Designing a nanobody against a DUF1330 domain-containing protein

The target was a DUF1330 domain-containing protein from Alphaproteobacteria.

Target sequence: MPAYMVILAEINDPAAFRCYALKAAKLITEFGGEYIVRGIGESECLEGDWPDTTRLVISKWPSMATARAFWHSEAYAEIKKLRQGNATVRVRLIEGIEDL

Starting nanobody, numbered sequentially along the chain: EVQLVESGGGVVQPGGSLRLSCAASGFTLSTYFMYWYRQAAGIERELIATISKRGTTRYVDSVKGRFTISRDNSENTMYLQMNSLRAEDTGLYYCAREVEEEPYDMYWGQGTLVTVSS

Here is the predicted structure of the unmutated complex.
């Protein structure tokens, strides 16, 4: 069963966020994850009251266990410090449906 | 090709005003978050103002109440109105857009110089 890490992010300074983003992307790939939505490009609110300053970021993982291993790793704990004070995030890990 | 061109910089006295322009080409400005940064001599670029896709604006404390970011979507141009200028506002002013490709980066303009001196 694939897993998805869904992130709602408010980023203050994107140039300052780049250092975190590069290191996090590299570590995600090393653990077997991949970004499928980065939240930088074109987007549209079609219905509902969504804050327009919030970005949706989604990564896909081979399993819940793989995503948990990344999130709780010592390597990620160090990288996570790089975004302190520059972003407010809400993160949910969700099991997907079977891939074909 | 994505291009950003700043203009409108100059020399002003303290308390004066300037309006900077950022002409965008190669993309539709209103479909991205857009930013103004500035760089004083010898220091790193600092973020000063943000405008969201729908036009929500944010400012750092040092410019809040004095600077106003806006845009004209028909001209594909973003603006920074700077009022009550101070000596510490002296620097090179850049507009910017995030790069979507990996690694993450920013598209920058060439910058426009603002000098506040008596």
């Amino acid at each position: 069963m694939p897993a998805y890490m869904v992130i709602l992010a408010e980023i203050n300074d994107p140039a300052a966020f780049r250092c975190y983003a590069l290191k996090a992307a590299k570590l995600i790939t090393e653990f077997g994850g991949e970004y499928i939505v980065r939240g930088i490009g074109e987007s549209e609110c079609l219905e509902g009251d969504w804050p327009d300053t919030t970005r949706l970021v989604i990564s896909k993982w081979p399993s819940m266990a793989t995503a948990r291993a990344f999130w709780h790793s010592e390597a990620y704990a160090e990288i996570k410090k790089l975004r302190q004070g520059n972003a407010t995030v809400r993160v949910r890990l969700i099991e997907g449906i079977e891939d074909l | 090709e994505v291009q950003l061109v700043e203009s409108g910089g100059g020399v002003v006295q303290p308390g004066g005003s300037l309006r900077l322009s950022c002409a965008a080409s190669g993309f539709t400005l209103s479909t991205y978050f857009m930013y103004w940064y500035r760089q004083a001599a010898g220091i790193e670029r600092e973020l000063i103002a943000t405008i969201s896709k729908r036009g929500t604006t944010r400012y750092v404390d040092s410019v809040k109440g004095r600077f106003t970011i806006s845009r004209d979507n028909s001209e594909n141009t973003m603006y920074l109105q700077m009022n009550s200028l101070r000596a510490e506002d002296t620097g090179l002013y850049y507009c910017a857009r995030e790069v979507e490709e990996e690694p993450y980066d920013m598209y920058w303009g060439q910058g426009t110089l603002v000098t506040v001196s008596s």

All structures were computer models, and all effects on binding were predicted from them rather than measured.

The first candidate carried R54S in the binder's CDR2 loop. The arginine had rested against target D52, formed a salt bridge with it and hydrogen bonded to the backbone of target W50. Predicted binding was essentially unchanged, so the starting design remained the running best. Serine hydrogen bonded to D52 through both its side chain and its backbone, which may have made up for the lost charge pair.

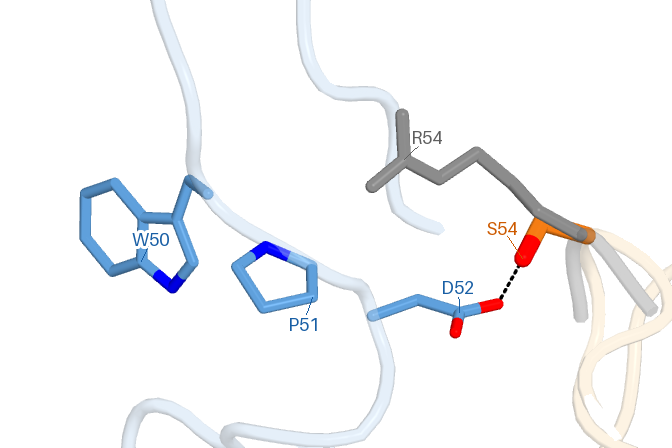
R54S is shown with the old side chain in gray, the new one in orange and target W50, P51 and D52 in blue. Here and below, any dashes link polar atoms that lie close in one sampled model; only those that persist from model to model count as bonds in the text.

In CDR1, F33I replaced an aromatic ring that had packed against target T53. The substitution was predicted to be neutral and was not kept. Isoleucine only grazed target D52 and T53, while several contacts came and went elsewhere. A smaller hydrophobic side chain apparently served about as well as the ring.

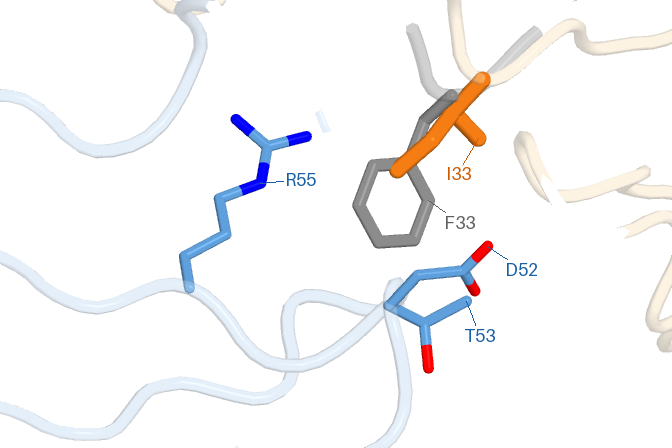
F33I is shown beside target D52, T53 and R55.

D105I changed a CDR3 aspartate that had lain against target R18 and formed a salt bridge with it. This candidate scored level with the running best, which stayed in place. Isoleucine still packed against R18, though it could not pair with the charge. The salt bridge probably contributed little overall, as can happen when water competes for both partners.

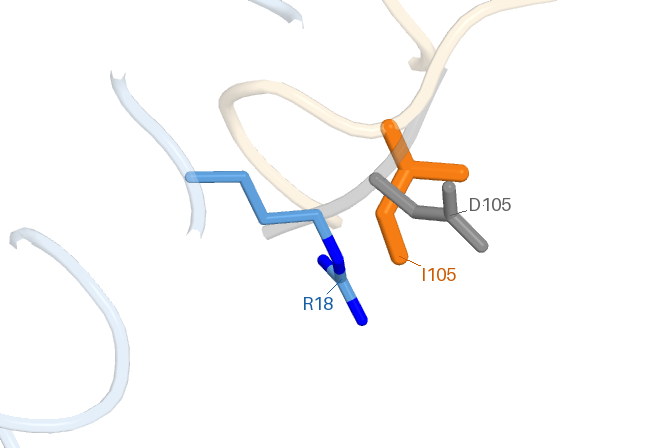
D105I is shown next to target R18.

Also in CDR3, E98N replaced a glutamate that had touched target P14 and I40 and formed a salt bridge with target R55. Predicted binding was reduced, and the substitution was dropped. Asparagine made no lasting contact with the target. Being shorter and uncharged, it likely could neither span the gap nor satisfy R55.

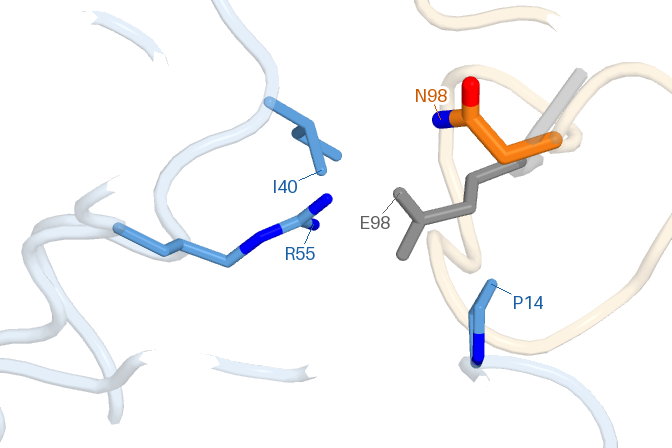
E98N is shown with target P14, I40 and R55.

E98D kept the negative charge but removed a methylene from the side chain that had reached target P14, I40 and R55. It came out far behind in the prediction and was discarded. The complex could not be modelled with confidence, so there were no reliable new contacts to read. One possibility is that the shorter side chain held its charge too far from R55.

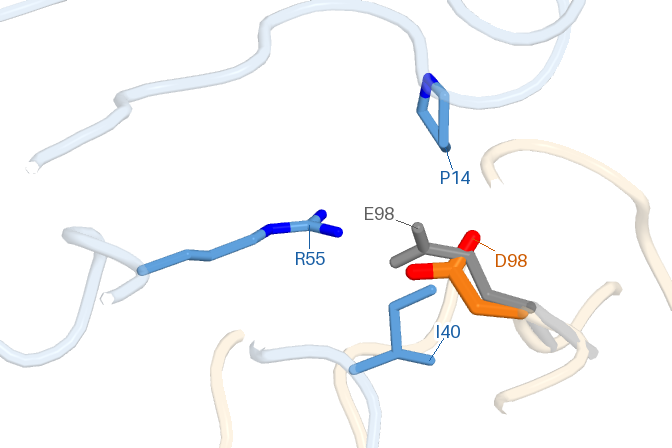
The E98D variant is laid onto the earlier design's pose, near target P14, I40 and R55.

E98S put a small hydroxyl side chain in place of the same glutamate, the partner of target P14, I40 and R55. This candidate was expected to be a weaker binder, so glutamate stayed. Serine had no consistent hold on the target. Binder Y35 also lost its hydrogen bond to R55, and binder R54 lost its polar links to target W50 and D52. Together, the substitutions at position 98 suggested that both length and charge mattered there.

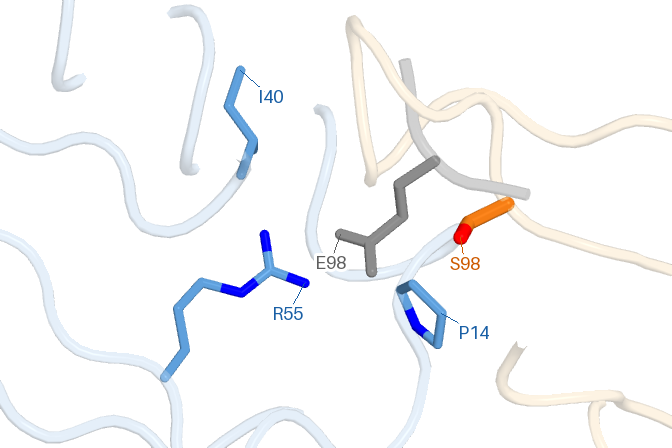
E98S is shown facing target P14, I40 and R55.

Back in CDR2, K53R exchanged a lysine that had hydrogen bonded to target S43 and the backbone of target G41. The candidate scored above the starting design and became the running best. Arginine gave up S43 but hydrogen bonded along the backbone of target G39, I40 and G41. Its broad guanidinium group can donate hydrogen bonds in several directions, which probably suited this loop's carbonyls better than lysine's compact amine.

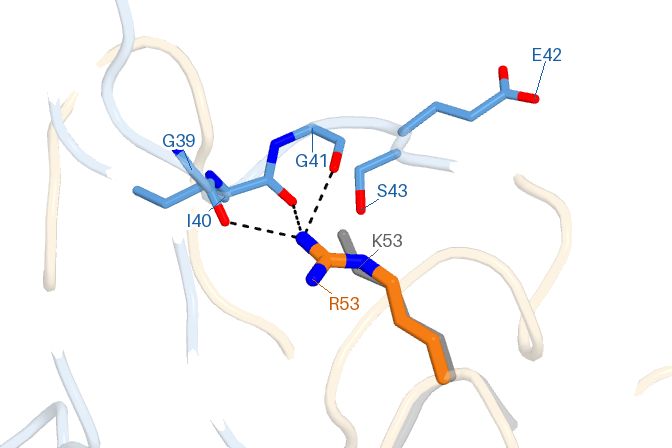
K53R is shown along target G39, I40, G41, E42 and S43.

With R53 in place, E98D was tried again, shortening the glutamate that still contacted target P14 and I40 and paired with target R55. Predicted binding was sharply reduced, and the substitution was again rejected. No trustworthy pose emerged this time either. The new bonds from CDR2 evidently did not relieve the dependence on glutamate.

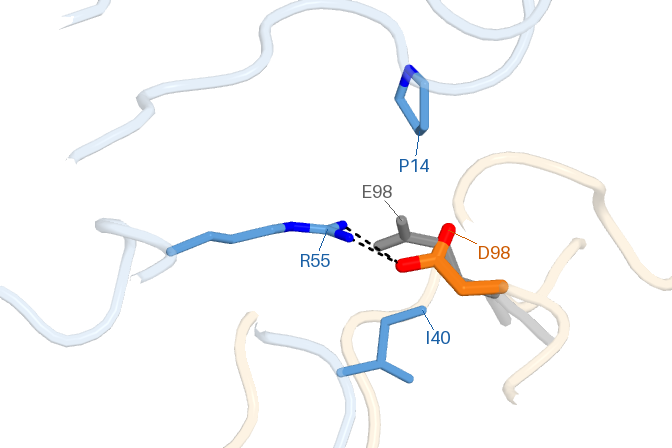
E98D is shown in the vicinity of target P14, I40 and R55.

F33D introduced an acid where, in the running best, the CDR1 ring leaned on target T53 and R55. It was predicted to be deleterious and was set aside. Aspartate found no stable partner, and the hydrogen bonds from binder Y35 to target R55 and from binder R53 to target G39 disappeared. Since isoleucine had earlier been tolerated with little contact, the likelier problem was placing a charge at a hydrophobic position near the acidic target D52.

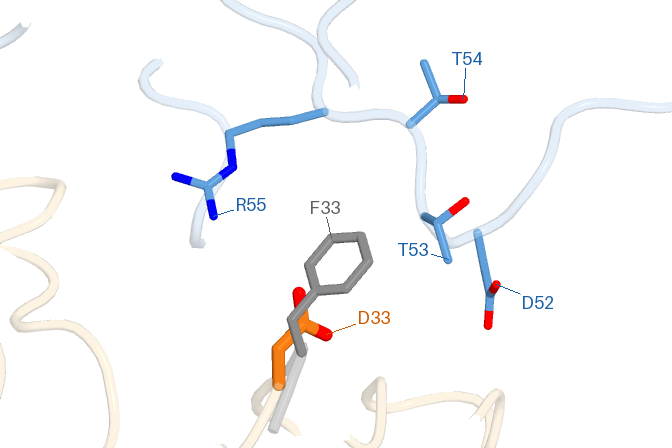
F33D is shown with target D52, T53, T54 and R55.

R58K altered a CDR2 arginine that by then formed a salt bridge with target E10. The prediction hardly moved, and arginine was retained. Lysine preserved the salt bridge and added a hydrogen bond to target N12, suggesting that either basic side chain could do the job.

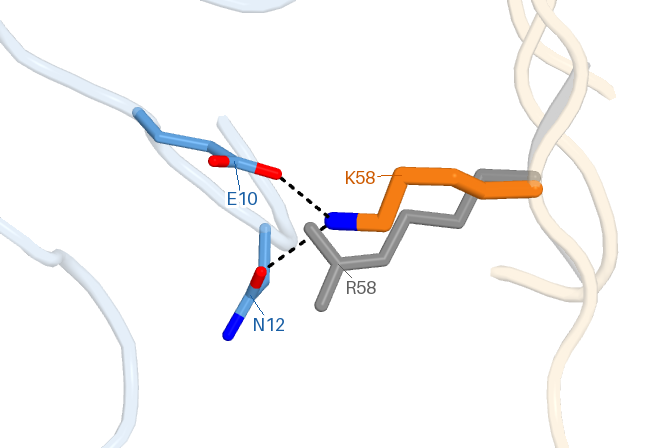
R58K is shown beside target E10 and N12.

V99L enlarged a CDR3 valine that had only brushed target I40. The candidate scored below the running best and was not carried forward. Leucine was just as marginal a neighbor of I40, and binder M106 lost its packing against target A15. The cost may have come from a change in the shape of CDR3, though the contacts did not establish this.

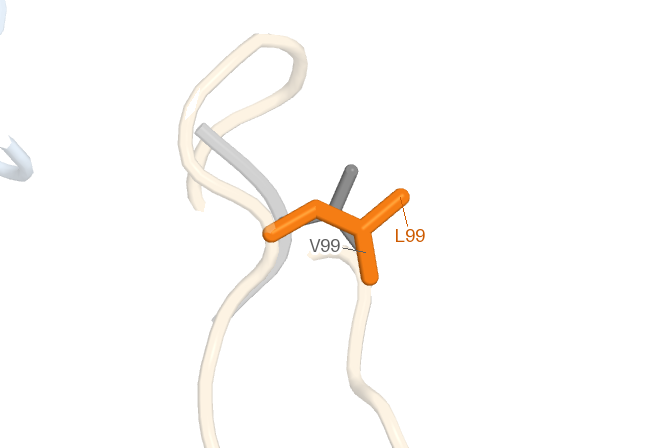
V99L is shown with no target residue close enough to be drawn.

V99I replaced the same valine, at the fringe of target I40, with another beta-branched residue. Predicted binding stayed about the same, as did the running best. Isoleucine also skimmed I40, and the contact between binder M106 and target A15 was again lost. That loss alone therefore could not explain leucine's result, and valine-like branching may simply have fitted the loop better.

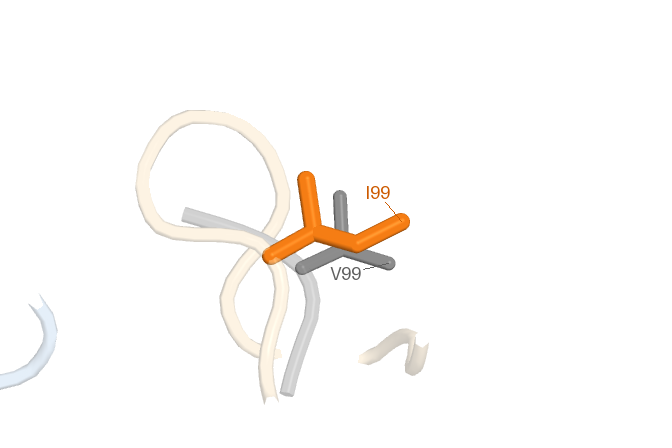
V99I is shown without target residues, as none is close enough to draw.

V99R put a long, positively charged side chain in place of that valine and its faint contact with target I40. Predicted binding improved, and V99R joined K53R in the running best. Arginine scarcely touched I40 either, and no other contacts changed, so the interface did not explain the gain. An electrostatic effect within the acid-rich CDR3 was conceivable, but only a guess.

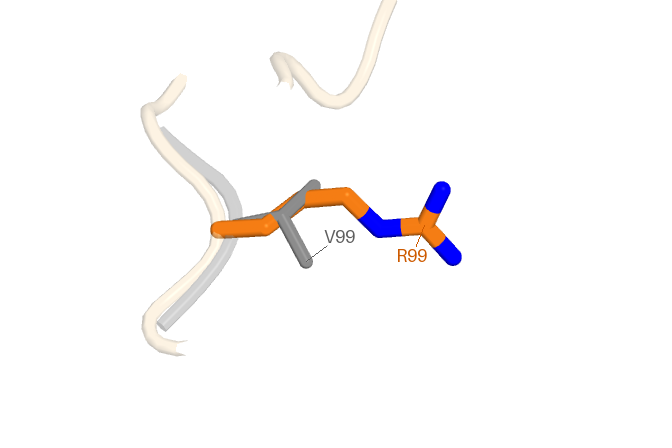
V99R is shown with no target residue within drawing range.

M106F swapped a flexible CDR3 methionine, nestled against target P14 and A15, for an aromatic ring. This candidate was expected to be a much weaker binder and was discarded. Phenylalanine touched the same residues and binder P103 gained contact with target I40, but binder E98 came away from P14 and binder D105 lost its salt bridge to target R18. The rigid ring may have forced CDR3 to sit differently against the helix. The salt bridge alone seemed an unlikely cause, given the neutral prediction for D105I.

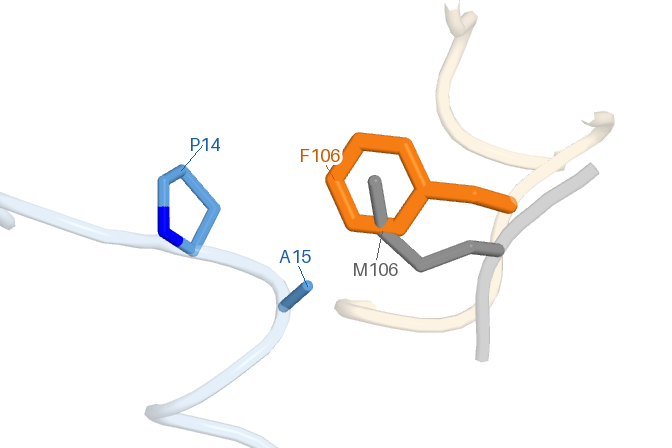
M106F is shown against target P14 and A15.

S52F placed an aromatic ring in CDR2, where the binder's serine had hydrogen bonded to target D52. It came out ahead in the prediction and was added to the running best. The ring packed against target I11, P14, D52 and T53, while the backbones of binder G55 and T56 gained hydrogen bonds to D52. In exchange, binder F33 left target T53, binder Y35 lost its bond to target R55, and binder D105 lost its salt bridge to target R18. Burying more nonpolar surface while keeping D52 hydrogen bonded probably outweighed those losses.

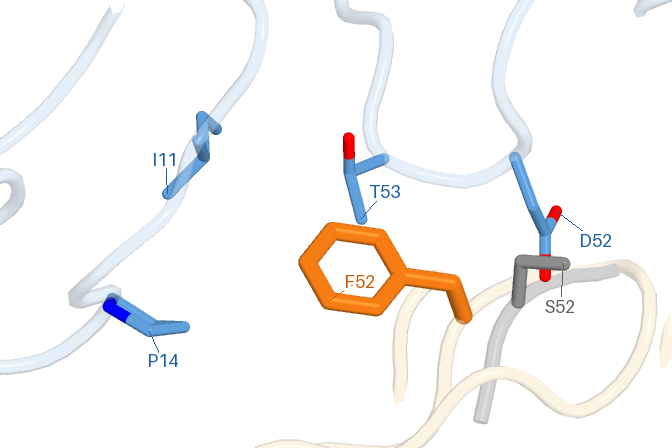
S52F is shown among target I11, P14, D52 and T53.

Y104F removed the hydroxyl from a CDR3 tyrosine that lay on target A21, L22 and A25 and hydrogen bonded through its backbone to target R18. The substitution was predicted to be neutral, and tyrosine stayed. Phenylalanine kept all those contacts and also touched the target's Y35. The ring and backbone appeared to do the work at this helix, with little need for the hydroxyl.

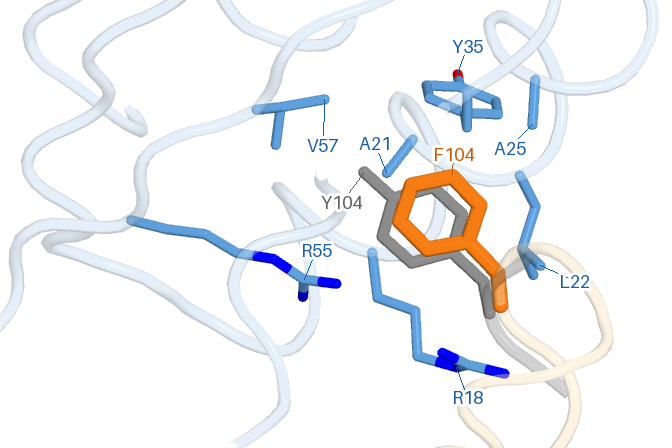
Y104F is shown with target R18, A21, L22, A25, Y35, R55 and V57.

T56R lengthened a CDR2 threonine that sat against target D52 and hydrogen bonded to it through both side chain and backbone. It scored about even with the running best and was not adopted. Arginine lost the side-chain bond but kept the backbone bond and packing, and it reached target T53. Binder R58 also gained a hydrogen bond to the backbone of target I11. No salt bridge to D52 formed, and the gains and loss seemed to cancel.

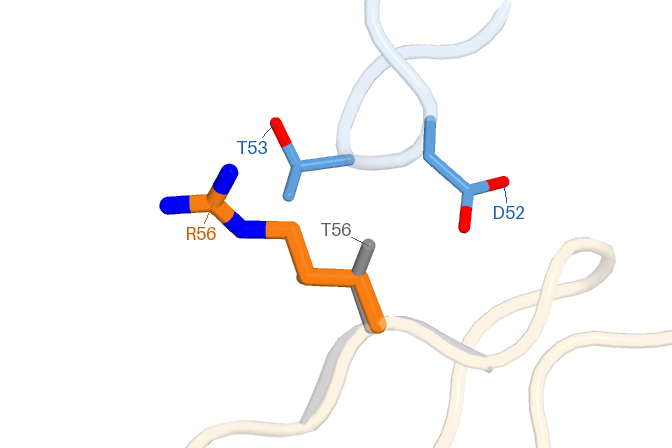
T56R is shown near target D52 and T53, with the old binder laid onto the new pose.

The best design overall combined S52F, K53R and V99R. It was expected to be a much stronger binder than the starting nanobody, and its interface was modelled with confidence.

Final sequence: EVQLVESGGGVVQPGGSLRLSCAASGFTLSTYFMYWYRQAAGIERELIATIFRRGTTRYVDSVKGRFTISRDNSENTMYLQMNSLRAEDTGLYYCAREREEEPYDMYWGQGTLVTVSS

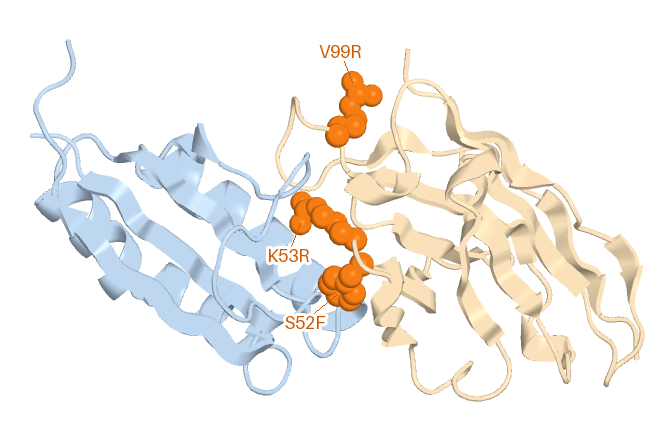
The whole final complex is shown with the target in pale blue, the binder in pale orange and the side chains that differ from the start as orange spheres.

For this target, the predictions favored a glutamate at binder position 98, long enough to pair with target R55 while lying against I40. In CDR2 they favored phenylalanine at 52, covering the patch around target I11 and P14, and arginine at 53, bonding to the backbone of the target's G39 to G41 loop. The backbone of binder residues 53 to 56 held target D52 in the final model. In CDR3, either tyrosine or phenylalanine at 104 suited the helix face at target A21, L22 and A25, and arginine was preferred at 99 for reasons the contacts did not reveal.

The substitutions tried at binder positions 54, 56, 58 and 105 made little predicted difference, even when they removed a salt bridge. What the predictions argued against was shortening E98, especially to aspartate, or placing aspartate at the hydrophobic position 33, leucine at 99, or phenylalanine in place of the flexible methionine at 106.